# Antibody Fv variants against a HicA family toxin

The target was a type II toxin-antitoxin system HicA family toxin from Methanomicrobiales.

Target sequence: MPKLPVVSSSDIVRVLEKLGYSFVHQRGSHIKMVKETDNKRHMIIIPLRKEQTRPTLNNILNDIANHNDITKEDLVALFR

Starting Fv, numbered sequentially along each chain: VH: EVTLKESGPALVKPTQTLTLTCTFSGFGLSISRVVVGWIRQPPGKALEWLANIWSFNWKDYNPSLKNRLTISKDTSKNQVVLTMTNMDPVDTATYYCARLYLFALDVWGQGTMVTVSS VL: DIQMTQSPSSLSASVGDRVTITCLASEDIDIVVAWYQQKPGKAPKLLIYAANTLESGVPSRFSGSGSGTDYTLTISSLQPEDFATYYCQQLYDPPYTFGGGTKVEIK

Backbone model:
Amino acid sequence: MPKLPVVSSSDIVRVLEKLGYSFVHQRGSHIKMVKETDNKRHMIIIPLRKEQTRPTLNNILNDIANHNDITKEDLVALFR
Amino acid sequence: EVTLKESGPALVKPTQTLTLTCTFSGFGLSISRVVVGWIRQPPGKALEWLANIWSFNWKDYNPSLKNRLTISKDTSKNQVVLTMTNMDPVDTATYYCARLYLFALDVWGQGTMVTVSS
Amino acid sequence: DIQMTQSPSSLSASVGDRVTITCLASEDIDIVVAWYQQKPGKAPKLLIYAANTLESGVPSRFSGSGSGTDYTLTISSLQPEDFATYYCQQLYDPPYTFGGGTKVEIK
């Protein structure tokens, strides 16, 4: 696996927007992003951080990659 | 680029209902996906948050004003509407609408001054 | 409700001075704080969000810091155009309260 970049919550939100997600709600320190297609709806919760912890980032990336049928390596490349 | 503009009456009599409209303009806007807040500022005083309307029409109101406020979206006109009932001279303020994005009010309208007097 | 106690309410400083403005939240707001600048007769302008993230186009002399309940806005070298009133706002839980404001006057 390539080394994970240091990313903020806004970096994650920008990548999700490129993948078709929209910002829909926030409460406390958590952001709700939603993607709707004809076949399915995917909701993802992102904690607000200037720098995401590695375990949290891994979990978020795995969820995104799984839902969007892309490899984690290809997803990490979108942060470049 | 997103821009916001408030519109409504400059003068309101006590007990009347105030209706304010926030109109969005800019490239590719979809108001259904835009989170809008309303904020007011009495002359010479601090900012006071009034209400938010979220992407799926969830709403939060300032509890000190909850029974007086209603916020809604009109997607056909790209507008957010705020009503405030039973106006009083202490409600004299500049009223702003603003976009909420990623834990900040990042785009503000210019504001509209509303005076409440006989 | 989360109270935001902003201090000082006003200050006077010279061009080139370092200025520090503080906001104390009545409970932990987990960096969910924004800072705004407002000049007379104008709408507020976002400076900083998420406690320490500078909004695009904002001069680098502005910075934010803090965690938990204690947050600060710093202007490292005050400029004449920084004459304004500054507000913090918590966006952790509604009502999304503002601080009382800090008026910065240039001597």

Nothing was assayed; all structures and effects on binding were predicted by a model.

## The heavy-chain loops and the area around CDR-L2

Round 1 swapped heavy Ser55 to Ala and heavy Leu102 to Val, and affinity was predicted to increase. In CDR-H2, Ala55 stayed against target Val24 but lost serine's hydrogen bond to the target Phe23 backbone. In CDR-H3, the shorter Val102 traded target Ser10 and Val13 for Phe23 while keeping Ile31. Neither swap could be credited alone, and both entered the parent sequence, the best design so far.

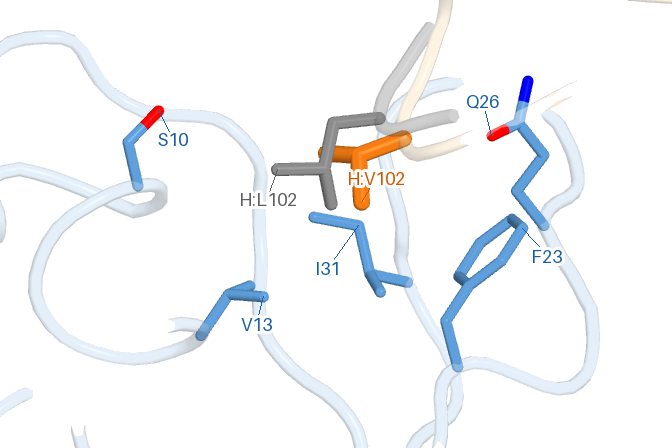
Heavy Leu102 to Val, old side chain in gray and new in orange, with target Ser10, Val13, Phe23, Gln26 and Ile31 in blue. These views use one predicted model apiece and draw its polar contacts as dashes; only those that persist from model to model count as bonds in the text.

In round 2, changing heavy Phe103 to Tyr and light Asn52 to Asp sharply decreased predicted affinity. Heavy Phe103 had nestled among target Gln26, Ser29, His30, Ile31 and Leu48, where an added hydroxyl might not fit. The variant could not be placed reliably on the target, so that explanation remained a guess.

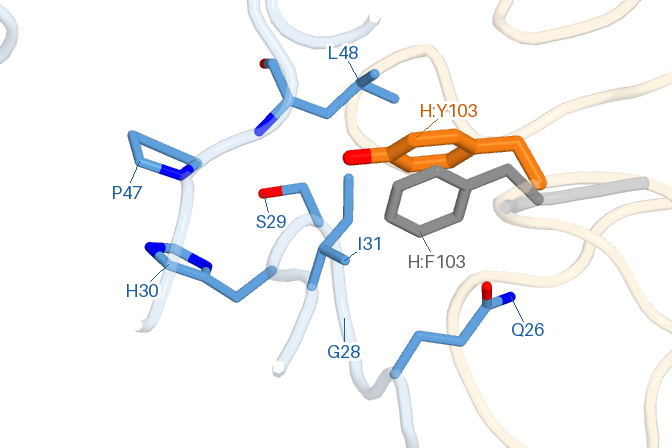
Heavy Phe103 to Tyr, overlaid on the parent's pose, with target Gln26, Ser29, His30, Ile31 and Leu48.

Computationally, the round 3 binder carrying heavy Tyr101 to His bound comparably to the parent sequence. Histidine preserved the hydrogen bond to target Glu17 and the contact with target Phe23, suggesting that either polar ring could serve. Tyrosine stayed.

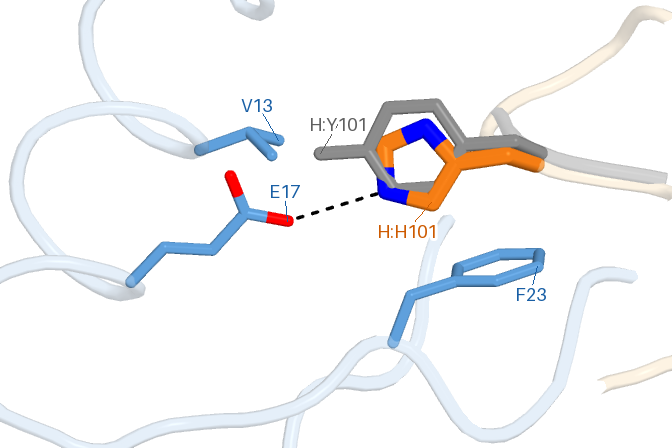
Heavy Tyr101 to His, with target Val13, Glu17 and Phe23.

Round 4 evaluated heavy Trp58 to Glu, and this binder was predicted to bind more strongly than the parent sequence. The tryptophan had no stable target contact in that parent, whereas glutamate lay against target His25. An acidic side chain may have suited the area around target His25 and Arg27, although no salt bridge from it appeared. The swap was carried forward.

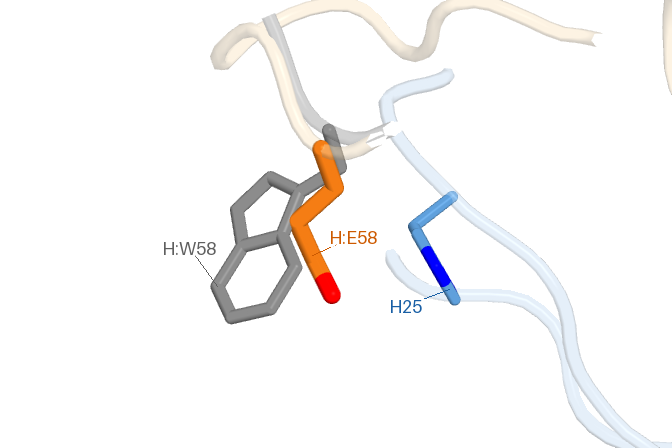
Heavy Trp58 to Glu, beside target His25.

With light Asn52 to Asp in place for round 5, modelled binding was about the same as for the parent sequence. A glancing contact with target Lys50 became a salt bridge, perhaps too exposed to water to add much. The swap was not kept, but its neutrality pointed to heavy Tyr103 as the likely problem in round 2.

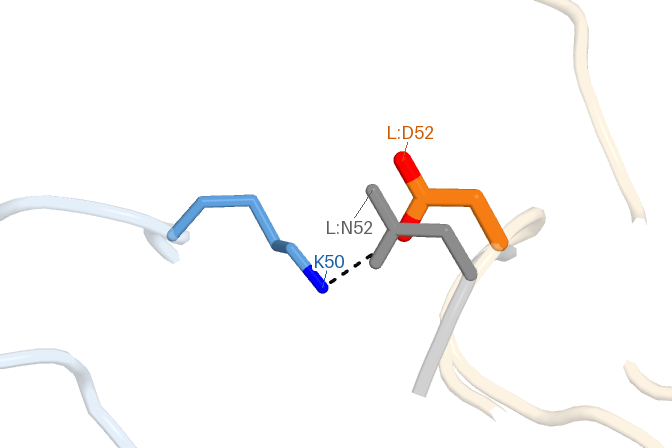
Light Asn52 to Asp, beside target Lys50.

Round 6 paired light Tyr49 to Phe with light Tyr96 to Phe: no appreciable change in predicted binding. Light position 49, in the framework, only grazed target Ser10 with either ring. Light position 96, in CDR-L3, lost its faint contact with target Gln26 and Arg27. Neither hydroxyl seemed important, and the parent sequence stood.

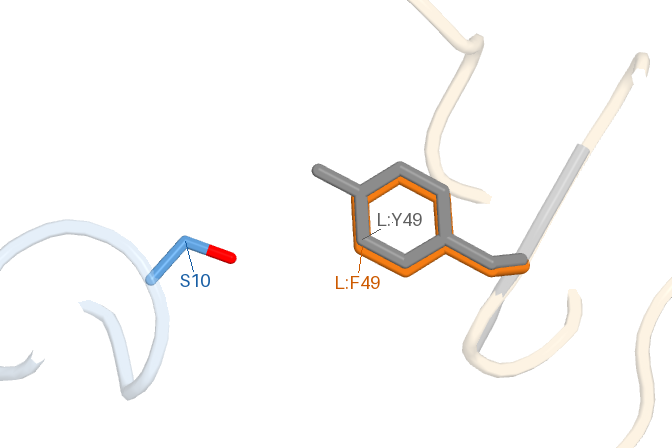
Light Tyr49 to Phe, beside target Ser10.

## Around target Gln26, Arg27 and Gly28

When round 7 swapped heavy Asp60 to Ala, affinity was expected to decrease. Alanine could not replace the salt bridge to target Arg27 and made no lasting contact of its own. A new contact between light Ile31 and target Lys50 apparently did not make up for the missing charge pair.

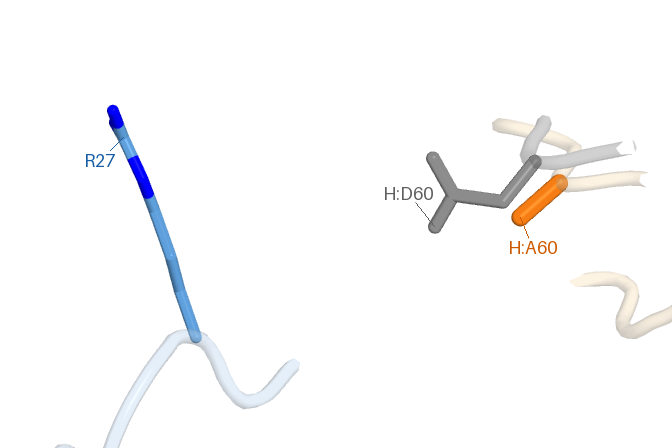
Heavy Asp60 to Ala, beside target Arg27.

Within CDR-H3, the round 8 swaps of heavy Val102 to Leu and heavy Phe103 to His lowered computed affinity. Leucine added a contact with target Val13. Histidine gained a hydrogen bond to the target Gly28 backbone but lost packing against Ser29 and His30. A smaller, more polar ring may have filled this site less well, though the leucine could also have contributed.

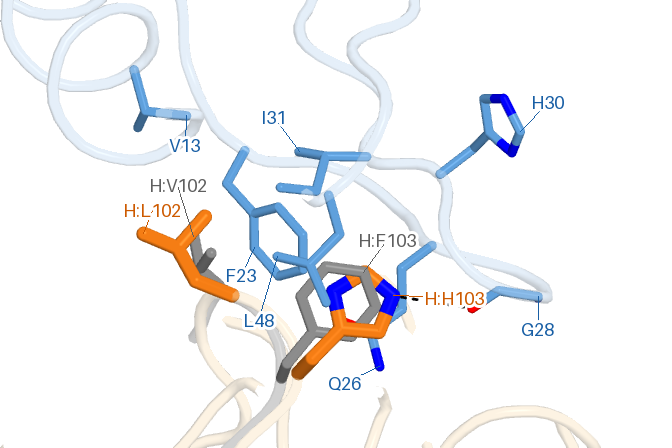
Heavy Phe103 to His and Val102 to Leu, with target Val13, Phe23, Gln26, Gly28, His30, Ile31 and Leu48.

In the round 9 prediction, the binder carrying light Tyr92 to Leu compared unfavorably with the parent sequence. Both residues rested on target Gly28 and made the same backbone-to-backbone hydrogen bond with it, so the contacts did not explain the loss. A flat ring might cover a glycine better than a branched side chain does.

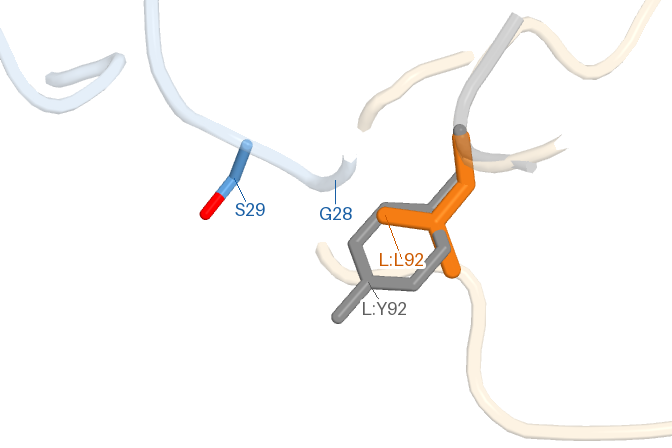
Light Tyr92 to Leu, with target Gly28 and Ser29.

Round 10 tested heavy Phe103 to Leu with light Ala50 to Leu, giving a binder predicted to bind more weakly. Heavy Leu103 kept the backbone hydrogen bond to target Gln26 but, like histidine, lost target Ser29 and His30. Light Leu50 still met target Leu48, while light Ile31 no longer did, and light Leu91 gained a backbone hydrogen bond to target Gln26. Hydrophobicity alone may not have been enough at heavy 103, but the swaps were not separated.

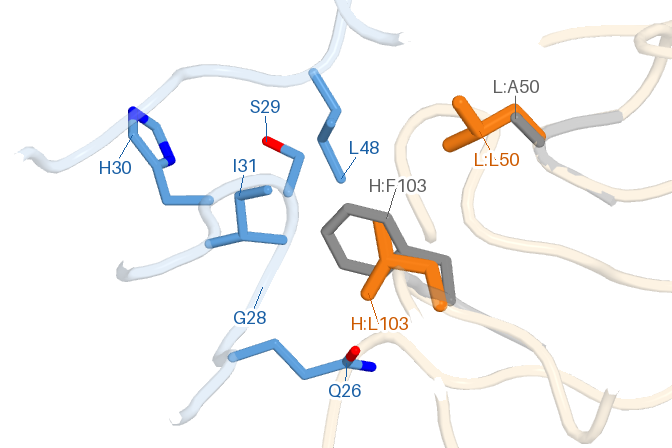
Heavy Phe103 to Leu and light Ala50 to Leu, with target Gln26, Ser29, His30, Ile31 and Leu48.

With light Asp93 to Ala in round 11, computed binding stayed about level with the parent sequence. The aspartate had only brushed target Arg27 and Gly28, which probably explained why it was easier to spare than heavy Asp60. Alanine made no stable contact and was not adopted.

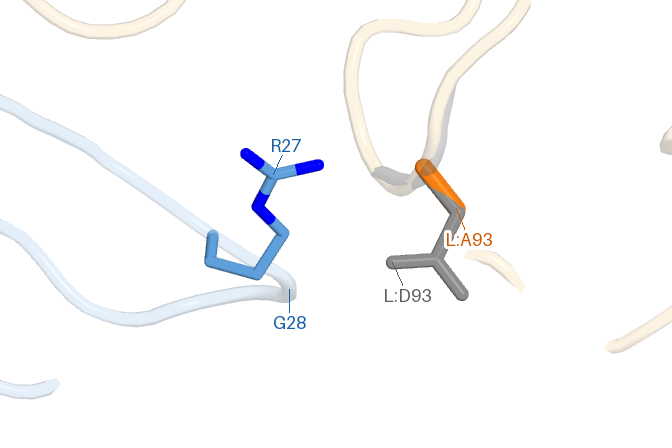
Light Asp93 to Ala, with target Arg27 and Gly28.

Round 12 combined heavy Val102 to Asp with heavy Phe103 to Ile: a much worse binder by prediction. No dependable model of the complex emerged. Judging from the parent, the pair would have put a charge against hydrophobic target Phe23 and Ile31 while removing the well-packed ring next door.

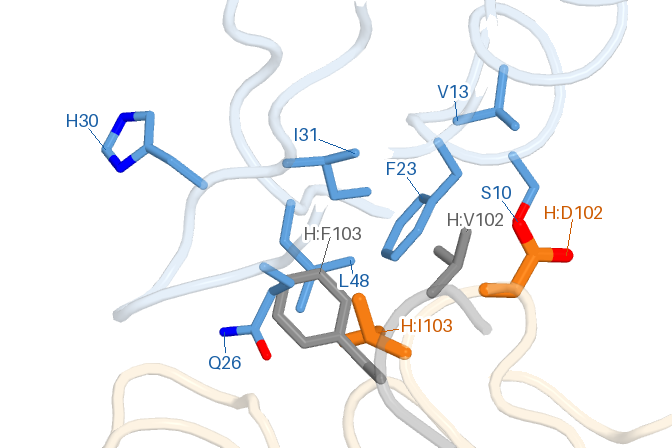
Heavy Phe103 to Ile and Val102 to Asp, with target Phe23, Gln26, His30, Ile31 and Leu48.

After round 13 swapped light Tyr92 to Ala and light Asp93 to Ser, affinity was expected to fall. Light Ala92 retained the backbone hydrogen bond to target Gly28 but no longer packed against it, and light Pro94 lost touch with target Arg27. Light Ser93 made no lasting contact. Since alanine had been tolerated there, the missing tyrosine was the likelier cause.

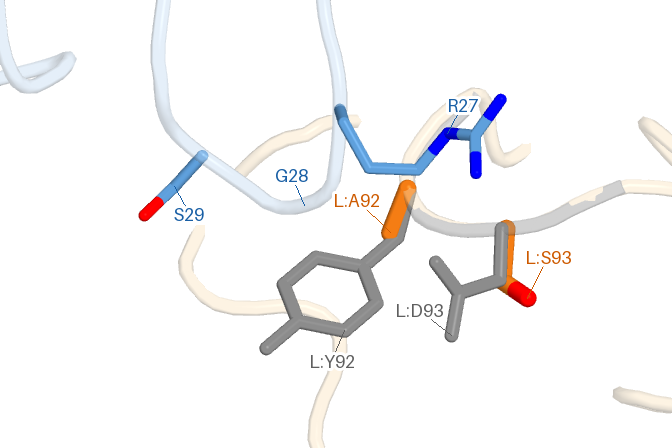
Light Tyr92 to Ala and Asp93 to Ser, with target Arg27, Gly28 and Ser29.

## Along the target strand from Phe23 to Arg27

In round 14, changing heavy Glu58 to Ser and heavy Asp60 to Trp greatly reduced modelled affinity. Serine scarcely reached target His25, and tryptophan lay against target His25 and Arg27 without the former salt bridge. Light Asp93 picked up a salt bridge to that arginine, and light Tyr49 a hydrogen bond to target Ser10, but these apparently could not substitute for the two CDR-H2 acids.

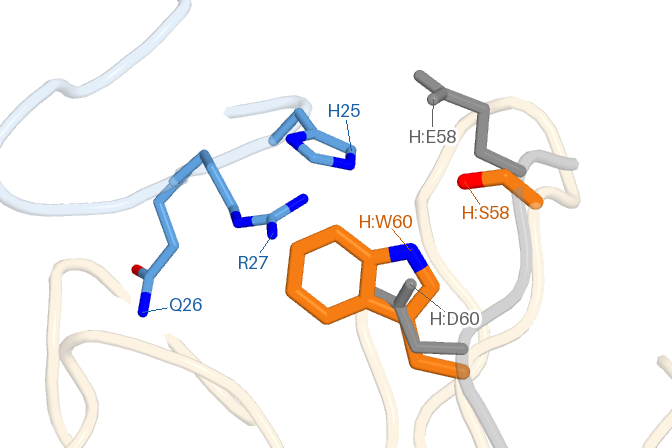
Heavy Asp60 to Trp and Glu58 to Ser, with target His25, Gln26 and Arg27.

Computationally, the round 15 binder carrying heavy Ala55 to Ile and heavy Ala104 to Lys compared favorably with the parent sequence. Isoleucine stayed against target Val24, possibly covering it more fully, although a backbone hydrogen bond that alanine had by then formed with that valine disappeared. Heavy position 104 had no stable target contact before or after. The contacts did not settle which swap helped, and both were carried forward.

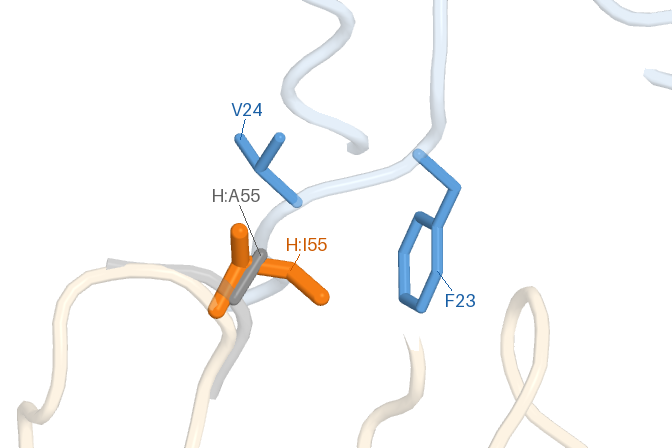
Heavy Ala55 to Ile, with target Phe23 and Val24.

Round 16 evaluated heavy Tyr101 to Asn with heavy Val102 to Tyr, and predicted binding was weaker than for the parent sequence. Asparagine lost the hydrogen bond to target Glu17 and most of the contact with Phe23. Heavy Tyr102 additionally reached target Val13, and light Leu91 gained a backbone hydrogen bond to target Gln26. Either the lost ring at heavy 101 or the extra bulk at heavy 102 could have outweighed those gains.

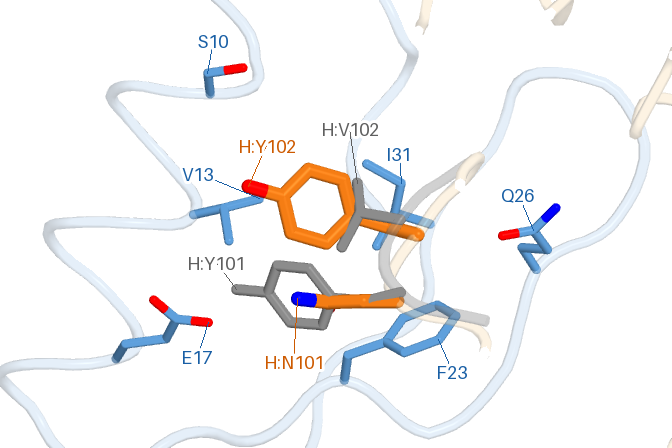
Heavy Val102 to Tyr and Tyr101 to Asn, with target Val13, Glu17, Phe23, Gln26 and Ile31.

## The whole interface

The best design came from round 15 and differed from the start by heavy Ile55, Glu58, Val102 and Lys104. It was predicted to bind far better than the starting Fv, with moderate confidence in the modelled interface.

Its sequence: VH: EVTLKESGPALVKPTQTLTLTCTFSGFGLSISRVVVGWIRQPPGKALEWLANIWIFNEKDYNPSLKNRLTISKDTSKNQVVLTMTNMDPVDTATYYCARLYVFKLDVWGQGTMVTVSS VL: DIQMTQSPSSLSASVGDRVTITCLASEDIDIVVAWYQQKPGKAPKLLIYAANTLESGVPSRFSGSGSGTDYTLTISSLQPEDFATYYCQQLYDPPYTFGGGTKVEIK

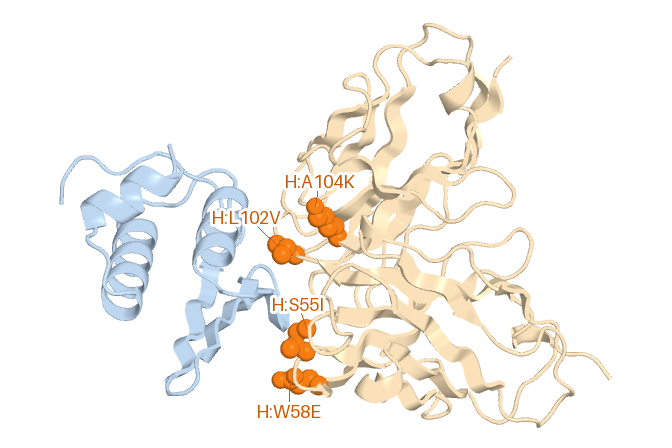
The final complex, target in pale blue and binder in pale orange, with side chains that differ from the start as orange spheres.

The predictions favored a hydrophobic CDR-H3 center, with phenylalanine at heavy 103 among target Gln26, Ser29, His30, Ile31 and Leu48, and a compact valine at heavy 102 against target Phe23 and Ile31. Every variant replacing that phenylalanine fared worse, although each carried a second swap. At heavy 101, either tyrosine or histidine supplied a ring that could hydrogen-bond to target Glu17.

Around that center, they favored aspartate at heavy 60 for target Arg27, glutamate at heavy 58 beside target His25, and tyrosine at light 92 over target Gly28. Isoleucine at heavy 55, against target Val24, was favored together with heavy Lys104. Swaps at light 49, 52, 93 and 96 offered little. The changes to avoid appeared to be removing the CDR-H2 acids, shrinking light Tyr92, replacing heavy Phe103 and, less certainly, putting charge or bulk at heavy 102.